# Single replacements in a minibinder against a Ligilactobacillus ruminis transposase

The starting design was a 73-residue minibinder modelled against a transposase from Ligilactobacillus ruminis, possibly a single domain of that protein. All structures and binding effects described here were computed, not measured.

Target sequence: MKSRVARLPEYLCFGEFSSVNSTMSFICCDAEGSHDIVAILENRLTKKIREHFMNRYTNRERAAVKSVVVDLNAQYIKFIKELFPNARIIIDRFHIVQLVGRALDNARISLMKKMNDCHCREYKILKAHWRLFHKDSADLEAARSVYLRGVNEYMAQQNALDLIVKNHPQFEKVYDAYQDVFNALKKKNRERLIDVLENYRRSGQNMDTAISTLKKNMTAVLNSVEYDFSNGTVEG

Starting binder sequence: MFKLTEEEKKLIKKKRPKAKKIFNDYFDEGNESAFDIDYFQFLVKNGILSPFSPFGILYQIILKKILKKLRKE

Backbone model:
């Protein structure tokens, strides 16, 4: 007896998760419209995901999928191409920012560990105000002083950032790379994203690996600024 | 989707250490921004995170579970 199956959308989003109380390790949803959930699985093994889609959808139905938005996972990318042979692979912009953001955090923590005086203003800024480094630099307040809790001083956000960035050239390289990637994604600027990734110079820090990973997946990364999750609901 | 009432925002802020601990019980990521609601809203505003993506959906489910546990206090 054949069970009735839901329609397979043409544009999919995949997410896999590490979870301590894992009842949801994999989610697939429609990338458009009402963003209907296509699948929730307790297991993120590619074998189980493959079985789910192959048992429910024919080769013809899977071949009709036009794009899949995914995380940066080489095993996952290869697996998705096998399931959806005509699909464009799109790296989720959120995961790109998470990747370079993690590298920025590692650089911030590494800088803190090298400092001899954990009571100095710079250390307190690095420890208490990680958000300053992850904000769009254009949004940093440059004129109005604000109270920086944990530092216990009034200063403009830009001045607090400059105390760190101006004094630590290797950290500055990592910070600039983060800002350049973030802004290329925000502005959906393909040519800028190429330029940022190809002209990045090694800092000797985890950002080197992050940028290398993005370059290794360049086509899928560039698709993140070519194609929107919601394209095709109105005009694309 | 990432719409919280002012009461909900206040509750999470008031009990942030417990809220973060509960979040990490469900979602163990190493990024310090992983639980920051204001940062996630910032990413949504800038078109980096879709609230309708798998991560947006999961994040909201976890936030609802956190709020439920915090309200029992």
């Amino acid at each position: 007896m054949k069970s009735r199956v839901a329609r397979l959308p043409e544009y999919l989003c995949f997410g896999e998760f590490s979870s301590v109380n894992s009842t949801m390790s994999f989610i697939c949803c429609d990338a458009e419209g009402s963003h209907d959930i296509v699948a929730i699985l307790e297991n993120r093994l590619t074998k189980k995901i493959r079985e789910h889609f192959m048992n429910r959808y024919t080769n013809r139905e899977r071949a009709a999928v036009k794009s899949v938005v995914v995380d940066l996972n080489a095993q996952y990318i290869k697996f998705i191409k096998e399931l959806f042979p005509n699909a464009r692979i799109i790296i989720d912009r959120f995961h790109i920012v998470q990747l370079v953001g993690r590298a920025l955090d590692n650089a911030r923590i590494s800088l803190m560990k090298k400092m001899n005086d954990c009571h100095c203003r710079e250390y307190k800024i690095l420890k208490a105000h990680w958000r300053l480094f992850h904000k769009d630099s254009a949004d940093l307040e440059a004129a109005r002083s604000v109270y920086l809790r944990g530092v216990n001083e009034y200063m403009a956000q830009q001045n607090a950032l400059d105390l760190i960035v101006k004094n630590h050239p290797q950290f500055e390289k990592v910070y600039d790379a983060y800002q350049d990637v973030f802004n290329a994604l925000k502005k959906k600027n393909r040519e800028r994203l190429i330029d940022v990734l190809e002209n990045y110079r090694r800092s000797g820090q985890n950002m080197d690996t992050a940028i290398s990973t993005l370059k290794k997946n360049m086509t899928a990364v560039l698709n993140s600024v070519e194609y929107d999750f919601s394209n095709g609901t109105v005009e694309g | 989707m990432f719409k919280l009432t002012e009461e909900e925002k206040k509750l999470i802020k008031k009990k942030r250490p417990k809220a973060k601990k509960i979040f990490n019980d469900y979602f163990d990521e190493g990024n310090e921004s992983a639980f920051d609601i204001d940062y996630f809203q910032f990413l949504v505003k800038n078109g980096i995170l879709s609230p309708f993506s798998p991560f947006g959906i999961l994040y909201q489910i976890i936030l609802k579970k956190i709020l439920k546990k915090l309200r029992k206090e």

The binder lay across both helices and strands of the target. Its helix 3 and the following loop faced the helices: Tyr39, Phe42, Leu43, Asn46, Ile48 and Leu49 covered a surface that included target Phe94, Val97, Trp130, Phe182 and Leu185. Its helix 4 brought Pro54, Phe55 and Leu58 against the strands, around target Gly15, Phe17 and Ile27. Binder Asp36 formed a salt bridge with target Arg131, and binder helix 2 made hydrogen bonds to target Ser19 and Asn21.

Each candidate carried one replacement and was compared with its parent, the best design up to that point.

## 1. A34L

The A34L variant was predicted to bind more strongly than its parent. Binder Ala34, in a loop, had no steady contact with the target, whereas leucine reached target Phe94, plausibly burying more of its hydrophobic ring. Elsewhere, binder Asn31 gained a hydrogen bond to target Gln98, while binder Tyr39 lost one to target Tyr178 and binder Ile48 lost contact with target Arg93. A34L was carried forward.

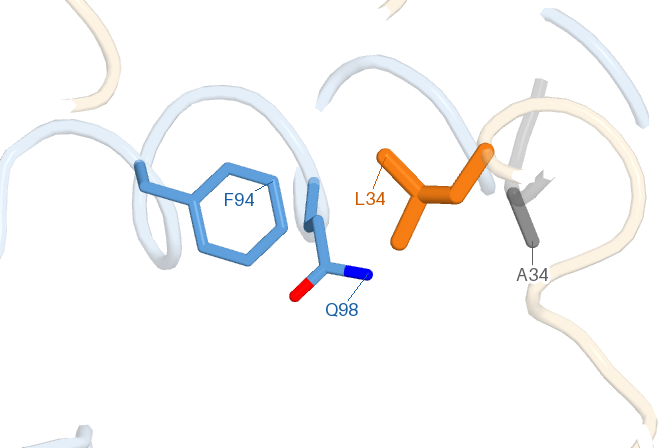
A34L beside target Phe94 and Gln98, with the old side chain in gray, the new one in orange and target residues in blue. Here and below, any dashes link polar atoms that lie close in one sampled model; the text follows the consensus of the predictions, so the two can differ.

## 2. P54L

With P54L, binding was expected to decrease sharply. Pro54, in binder helix 4, sat against target Cys13, Phe14, Gly15, Ile27 and Cys29. Leucine lost Cys13 and Phe14, and the neighbouring binder Phe55 came away from target Phe17. The compact proline ring probably fitted this strand surface more closely than a projecting, branched side chain could. Proline was retained.

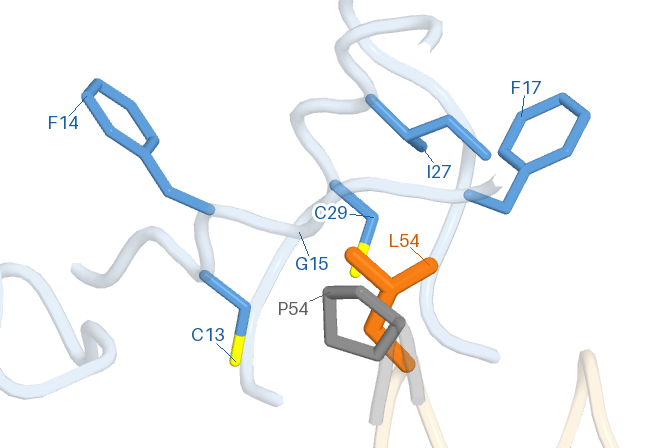
P54L with target Cys13, Phe14, Gly15, Phe17, Ile27 and Cys29.

## 3. N46W

N46W appeared highly detrimental to predicted binding. Asn46, in binder helix 3, touched target Phe182 and Lys186 and hydrogen-bonded to the lysine. Tryptophan touched both and added target Asp136, but gave up the hydrogen bond. Losing that bond and placing a bulky ring between charged residues may have outweighed the extra contact. The candidate was set aside.

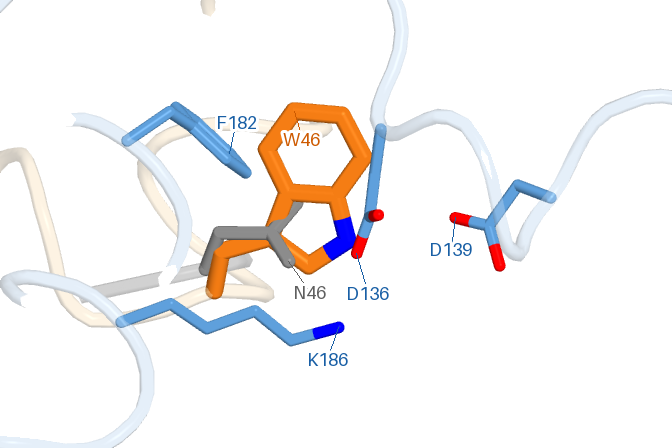
N46W with target Asp136, Asp139, Phe182 and Lys186.

## 4. I61M

The I61M variant was essentially no different from the parent in computed binding. Isoleucine and methionine at this position in binder helix 4 both rested against target Met24, suggesting that either nonpolar shape served. The parent was kept.

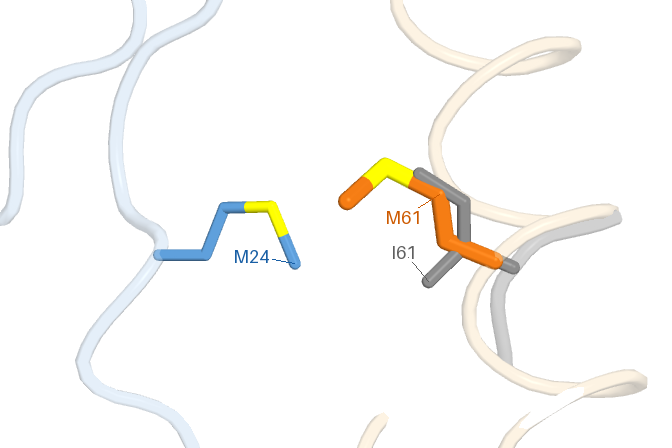
I61M beside target Met24.

## 5. L43W

Binding was expected to decrease with L43W. Leu43, in binder helix 3, lay against target Phe94, and tryptophan extended the contact to target Val97 and Phe182. The added contacts did not explain the decline, although the large, rigid indole may have crowded a space suited to leucine. The replacement was not adopted.

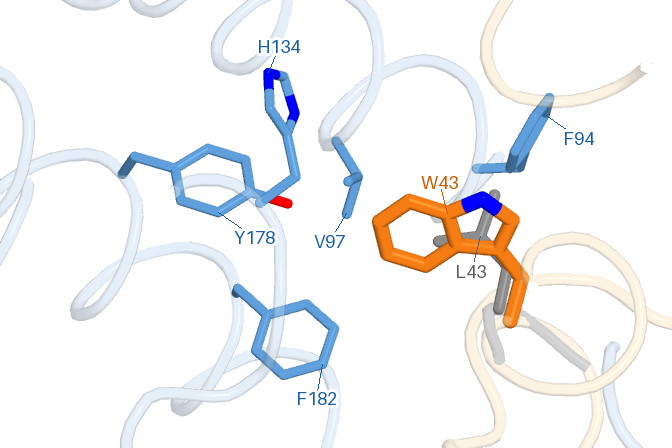
L43W with target Phe94, Val97, His134, Tyr178 and Phe182.

## 6. L43R

L43R appeared severely detrimental to predicted binding. The variant could not be placed reliably on the target, so no contacts could be assigned to the arginine. Replacing the leucine next to target Phe94 would put a charge in hydrophobic surroundings, where shedding its water is costly. Together with L43W, this suggested a need for a nonpolar side chain of moderate size, and leucine stayed.

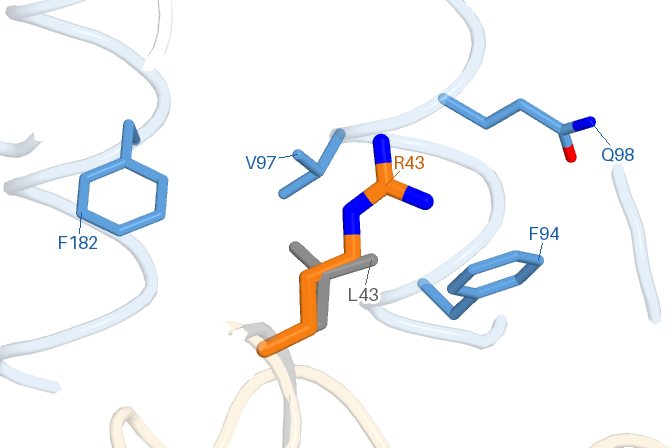
L43R with target Phe94, Val97, Gln98 and Phe182.

## 7. S33R

The S33R variant was modelled as a stronger binder than the parent. Binder Ser33, in a loop, touched only target Trp130. Arginine kept that contact, reached target His134 and formed a salt bridge with target Asp105. Its length and charge probably both helped, letting it lie along the aromatic residues while pairing with the carboxylate. The new parent was S33R/A34L.

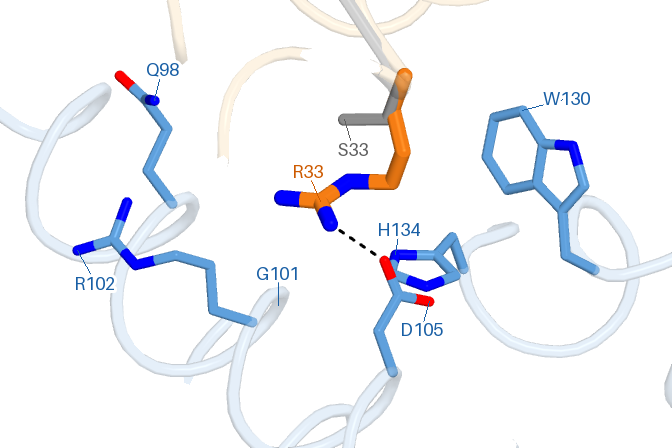
S33R with target Gln98, Gly101, Arg102, Asp105, Trp130 and His134.

## 8. L58F

Binding was expected to increase with L58F. Leu58, in binder helix 4, contacted target Phe17 and Met24, whereas phenylalanine contacted only Phe17. A better fit between the aromatic rings may have more than repaid the loss. Farther away, binder Arg33 gained contact with target Gly101, and binder Glu32 came near the like-charged target Asp105. The parent became S33R/A34L/L58F.

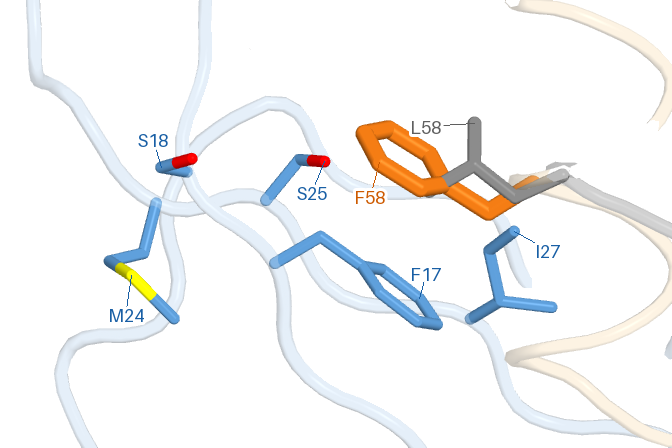
L58F with target Phe17, Ser18, Met24, Ser25 and Ile27.

## 9. F52G

F52G appeared inconsequential for predicted binding. Binder Phe52, in a loop, leaned against target His35, Gly232 and Glu235, while glycine only grazed target Cys29, His35 and Val234. Binder Glu32 also no longer lay close to target Asp105. The tolerance for removing an entire ring suggested that its contacts contributed little. The parent was unchanged.

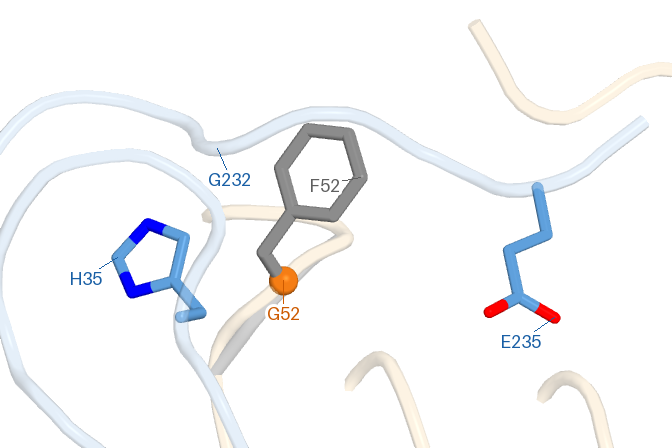
F52G with target His35, Gly232 and Glu235.

## 10. R33E

The R33E variant was predicted to be a weaker binder than the parent. Glutamate in this binder loop kept contact with target Trp130 but lost Gly101, His134 and the salt bridge to Asp105. At target Gln98, a hydrogen bond from binder Asn31 replaced one from binder Tyr39. Like serine, glutamate could not pair with Asp105, supporting the inference that a long, positive side chain suited the site. Arginine was retained.

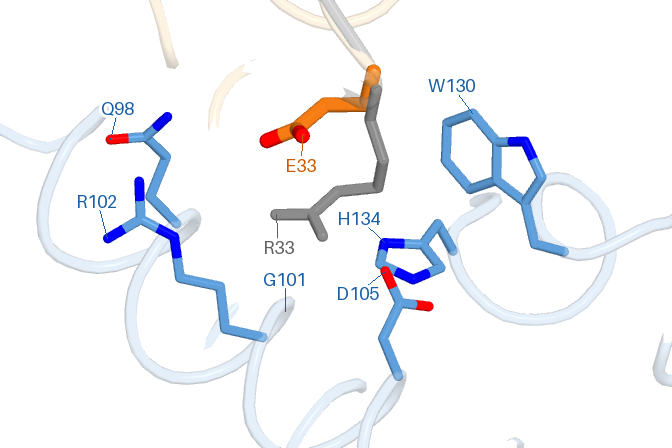
R33E with target Gln98, Gly101, Arg102, Asp105, Trp130 and His134.

## 11. D25E

With D25E, binding was expected to stay about level. In the parent, Asp25 of binder helix 2 only brushed target Ser19 and Val20. The longer glutamate hydrogen-bonded to target Asn21, and its backbone bonded to that of Val20. Such bonds may merely have replaced bonds to water. The replacement was not kept.

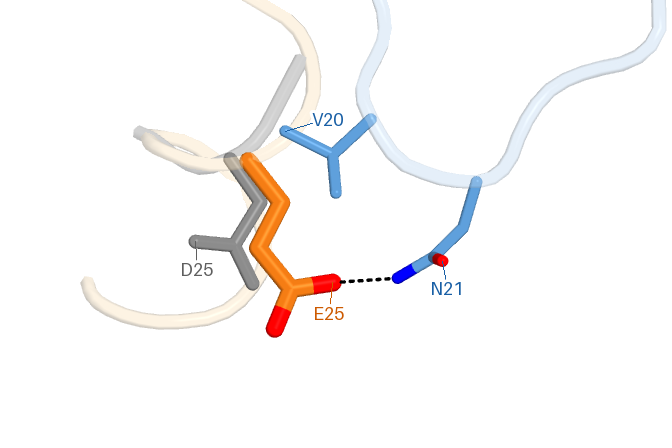
D25E with target Val20 and Asn21.

## 12. E32F

E32F appeared detrimental to predicted binding. Binder Glu32, in a loop, had sat near the like-charged target Asp105. Phenylalanine removed that pairing, spread over target Gly101, Arg102, Asp105, Trp130 and His134, and made a backbone hydrogen bond to target Gln98.

However, binder Arg33 lost contact with Gly101 and His134 and approached target Arg108, another positive charge, while binder Tyr39 lost its bond to Gln98. The ring apparently competed for a surface that Arg33 used to better effect. Glutamate stayed.

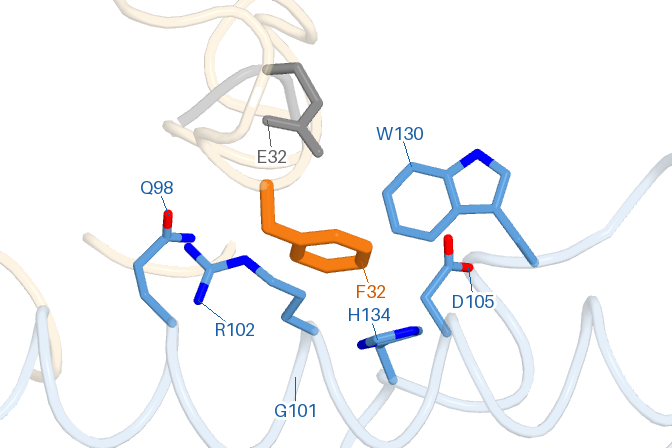
E32F, with the old binder laid onto the new pose, beside target Gln98, Gly101, Arg102, Asp105, Trp130 and His134.

## 13. F42Y

The F42Y variant was about equal to the parent in modelled binding. Phe42, in binder helix 3, contacted target Lys135 and Phe182. Tyrosine preserved both contacts and added hydrogen bonds to target Asp139 and the backbone of target Asp136. Binder Asn31 again took over from binder Tyr39 in bonding to target Gln98. The new bonds may only have offset the cost of desolvating the hydroxyl, and the parent was kept.

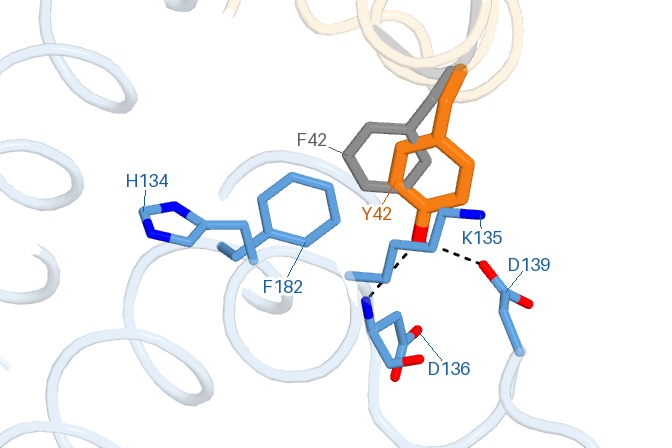
F42Y with target His134, Lys135, Asp136, Asp139 and Phe182.

## 14. S50N

Binding was expected to remain much the same with S50N. Binder Ser50, in a loop, made only glancing contact with target Ser230, whereas asparagine hydrogen-bonded to the backbone of target Phe229. As with D25E, an extra polar contact seemed to offer little net benefit. Serine was retained.

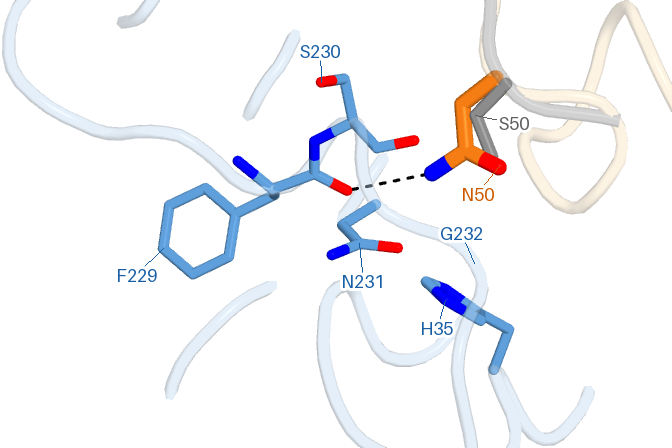
S50N with target His35, Phe229, Ser230, Asn231 and Gly232.

## 15. I37V

I37V appeared to have little effect on predicted binding. Neither isoleucine nor valine at this position in binder helix 3 made steady contact with the target, so the missing carbon probably mattered little to the interface. The candidate was not taken forward.

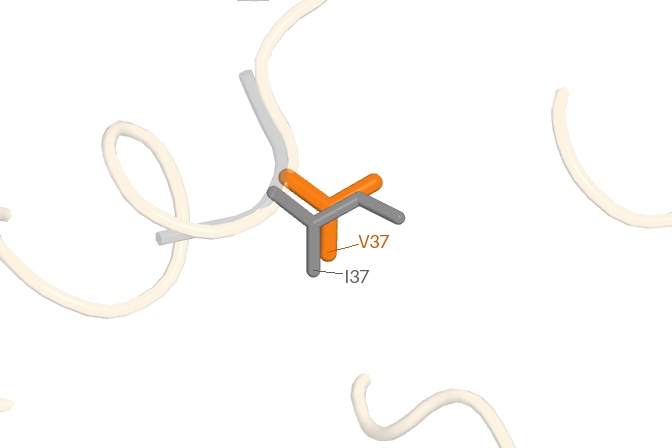
I37V, with no target residue close enough to be drawn.

## 16. K68E

The K68E variant was predicted to bind about as well as the parent. The replacement reversed a charge in binder helix 4, but neither side chain engaged the target steadily, which probably explained the tolerance. Lysine stayed.

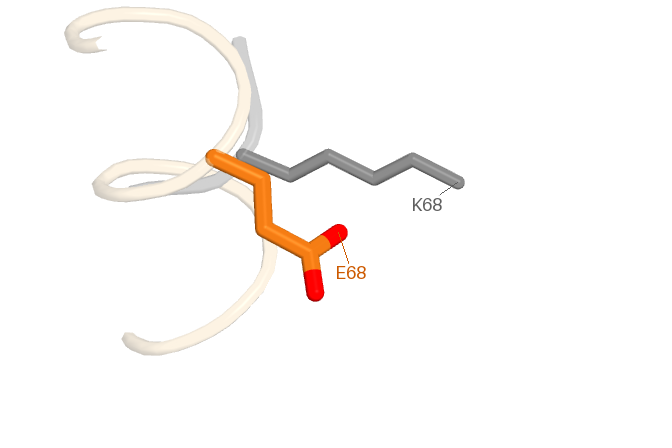
K68E, with no target residue near enough to be shown.

## 17. Q41E

With Q41E, binding was expected to stay roughly level. Neither glutamine nor the similarly sized, negative glutamate in binder helix 3 held a contact with the target. New contacts elsewhere, from binder Tyr26 to target Asn21 and from binder Asp36 to target Trp130, brought no evident gain. The parent was kept.

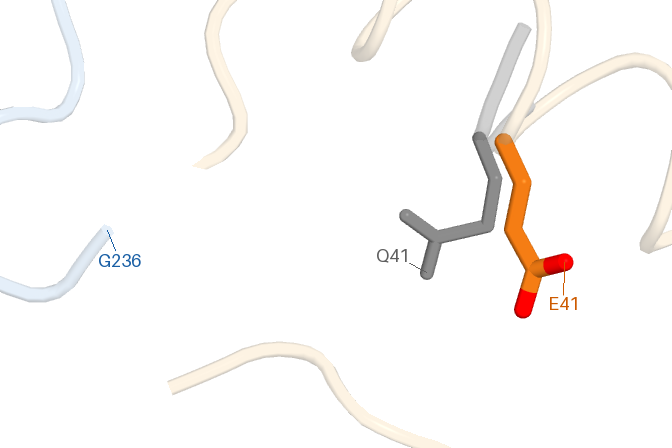
Q41E with target Gly236.

## 18. F58D

F58D appeared strongly detrimental to predicted binding. Phe58, in binder helix 4, had lain against target Phe17, but the aspartate variant had no dependable modelled position on the target. A short, charged side chain presumably could not cover the hydrophobic surface that leucine and phenylalanine had occupied. Phenylalanine was retained.

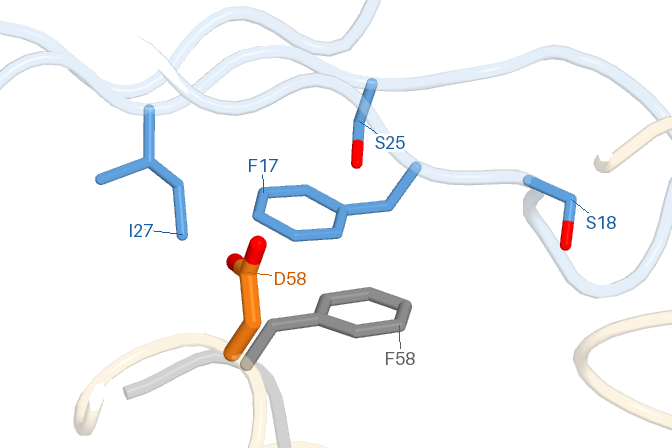
F58D, with the variant laid onto the earlier design's pose, beside target Phe17, Ser18, Ser25 and Ile27.

## The final design and the target's preferences

The best design was S33R/A34L/L58F. It was predicted to bind far better than the starting design, and its interface was modelled with confidence.

Final binder sequence: MFKLTEEEKKLIKKKRPKAKKIFNDYFDEGNERLFDIDYFQFLVKNGILSPFSPFGIFYQIILKKILKKLRKE

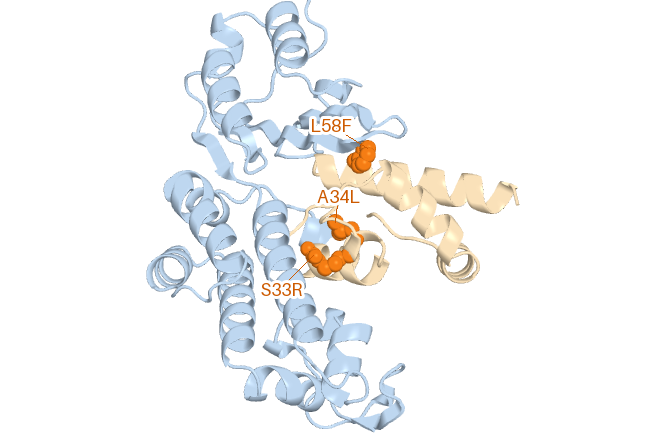
The whole final complex, with the target in pale blue, the binder in pale orange and the side chains that differ from the start as orange spheres.

The predictions favored close, nonpolar coverage of target Phe94 and Phe17. Binder Leu34, Leu43, Leu49 and Phe55 surrounded Phe94, with leucine preferred to alanine at position 34 and to tryptophan or arginine at 43. On the strands, the preferred residues were a compact proline at binder position 54, near target Gly15, and an aromatic ring at 58, against Phe17. Binder Ile48, never varied, lay against target Val97, Phe182 and Leu185 and made a backbone hydrogen bond with Phe94.

Among polar residues, the predictions favored arginine at binder position 33, pairing with target Asp105 beside Trp130 and His134, and asparagine at 46, bonding to target Lys186. The salt bridge from binder Asp36 to target Arg131 persisted but was not tested. Binder positions 25, 37, 41, 42, 50, 52, 61 and 68 tolerated the replacements tried, and added hydrogen bonds at 25, 42 and 50 brought no clear gain.

The predictions disfavored charge at the hydrophobic binder positions 43 and 58, an acidic side chain at 33, leucine in place of Pro54, and large rings at 32, 43 or 46, even where those rings touched more of the target.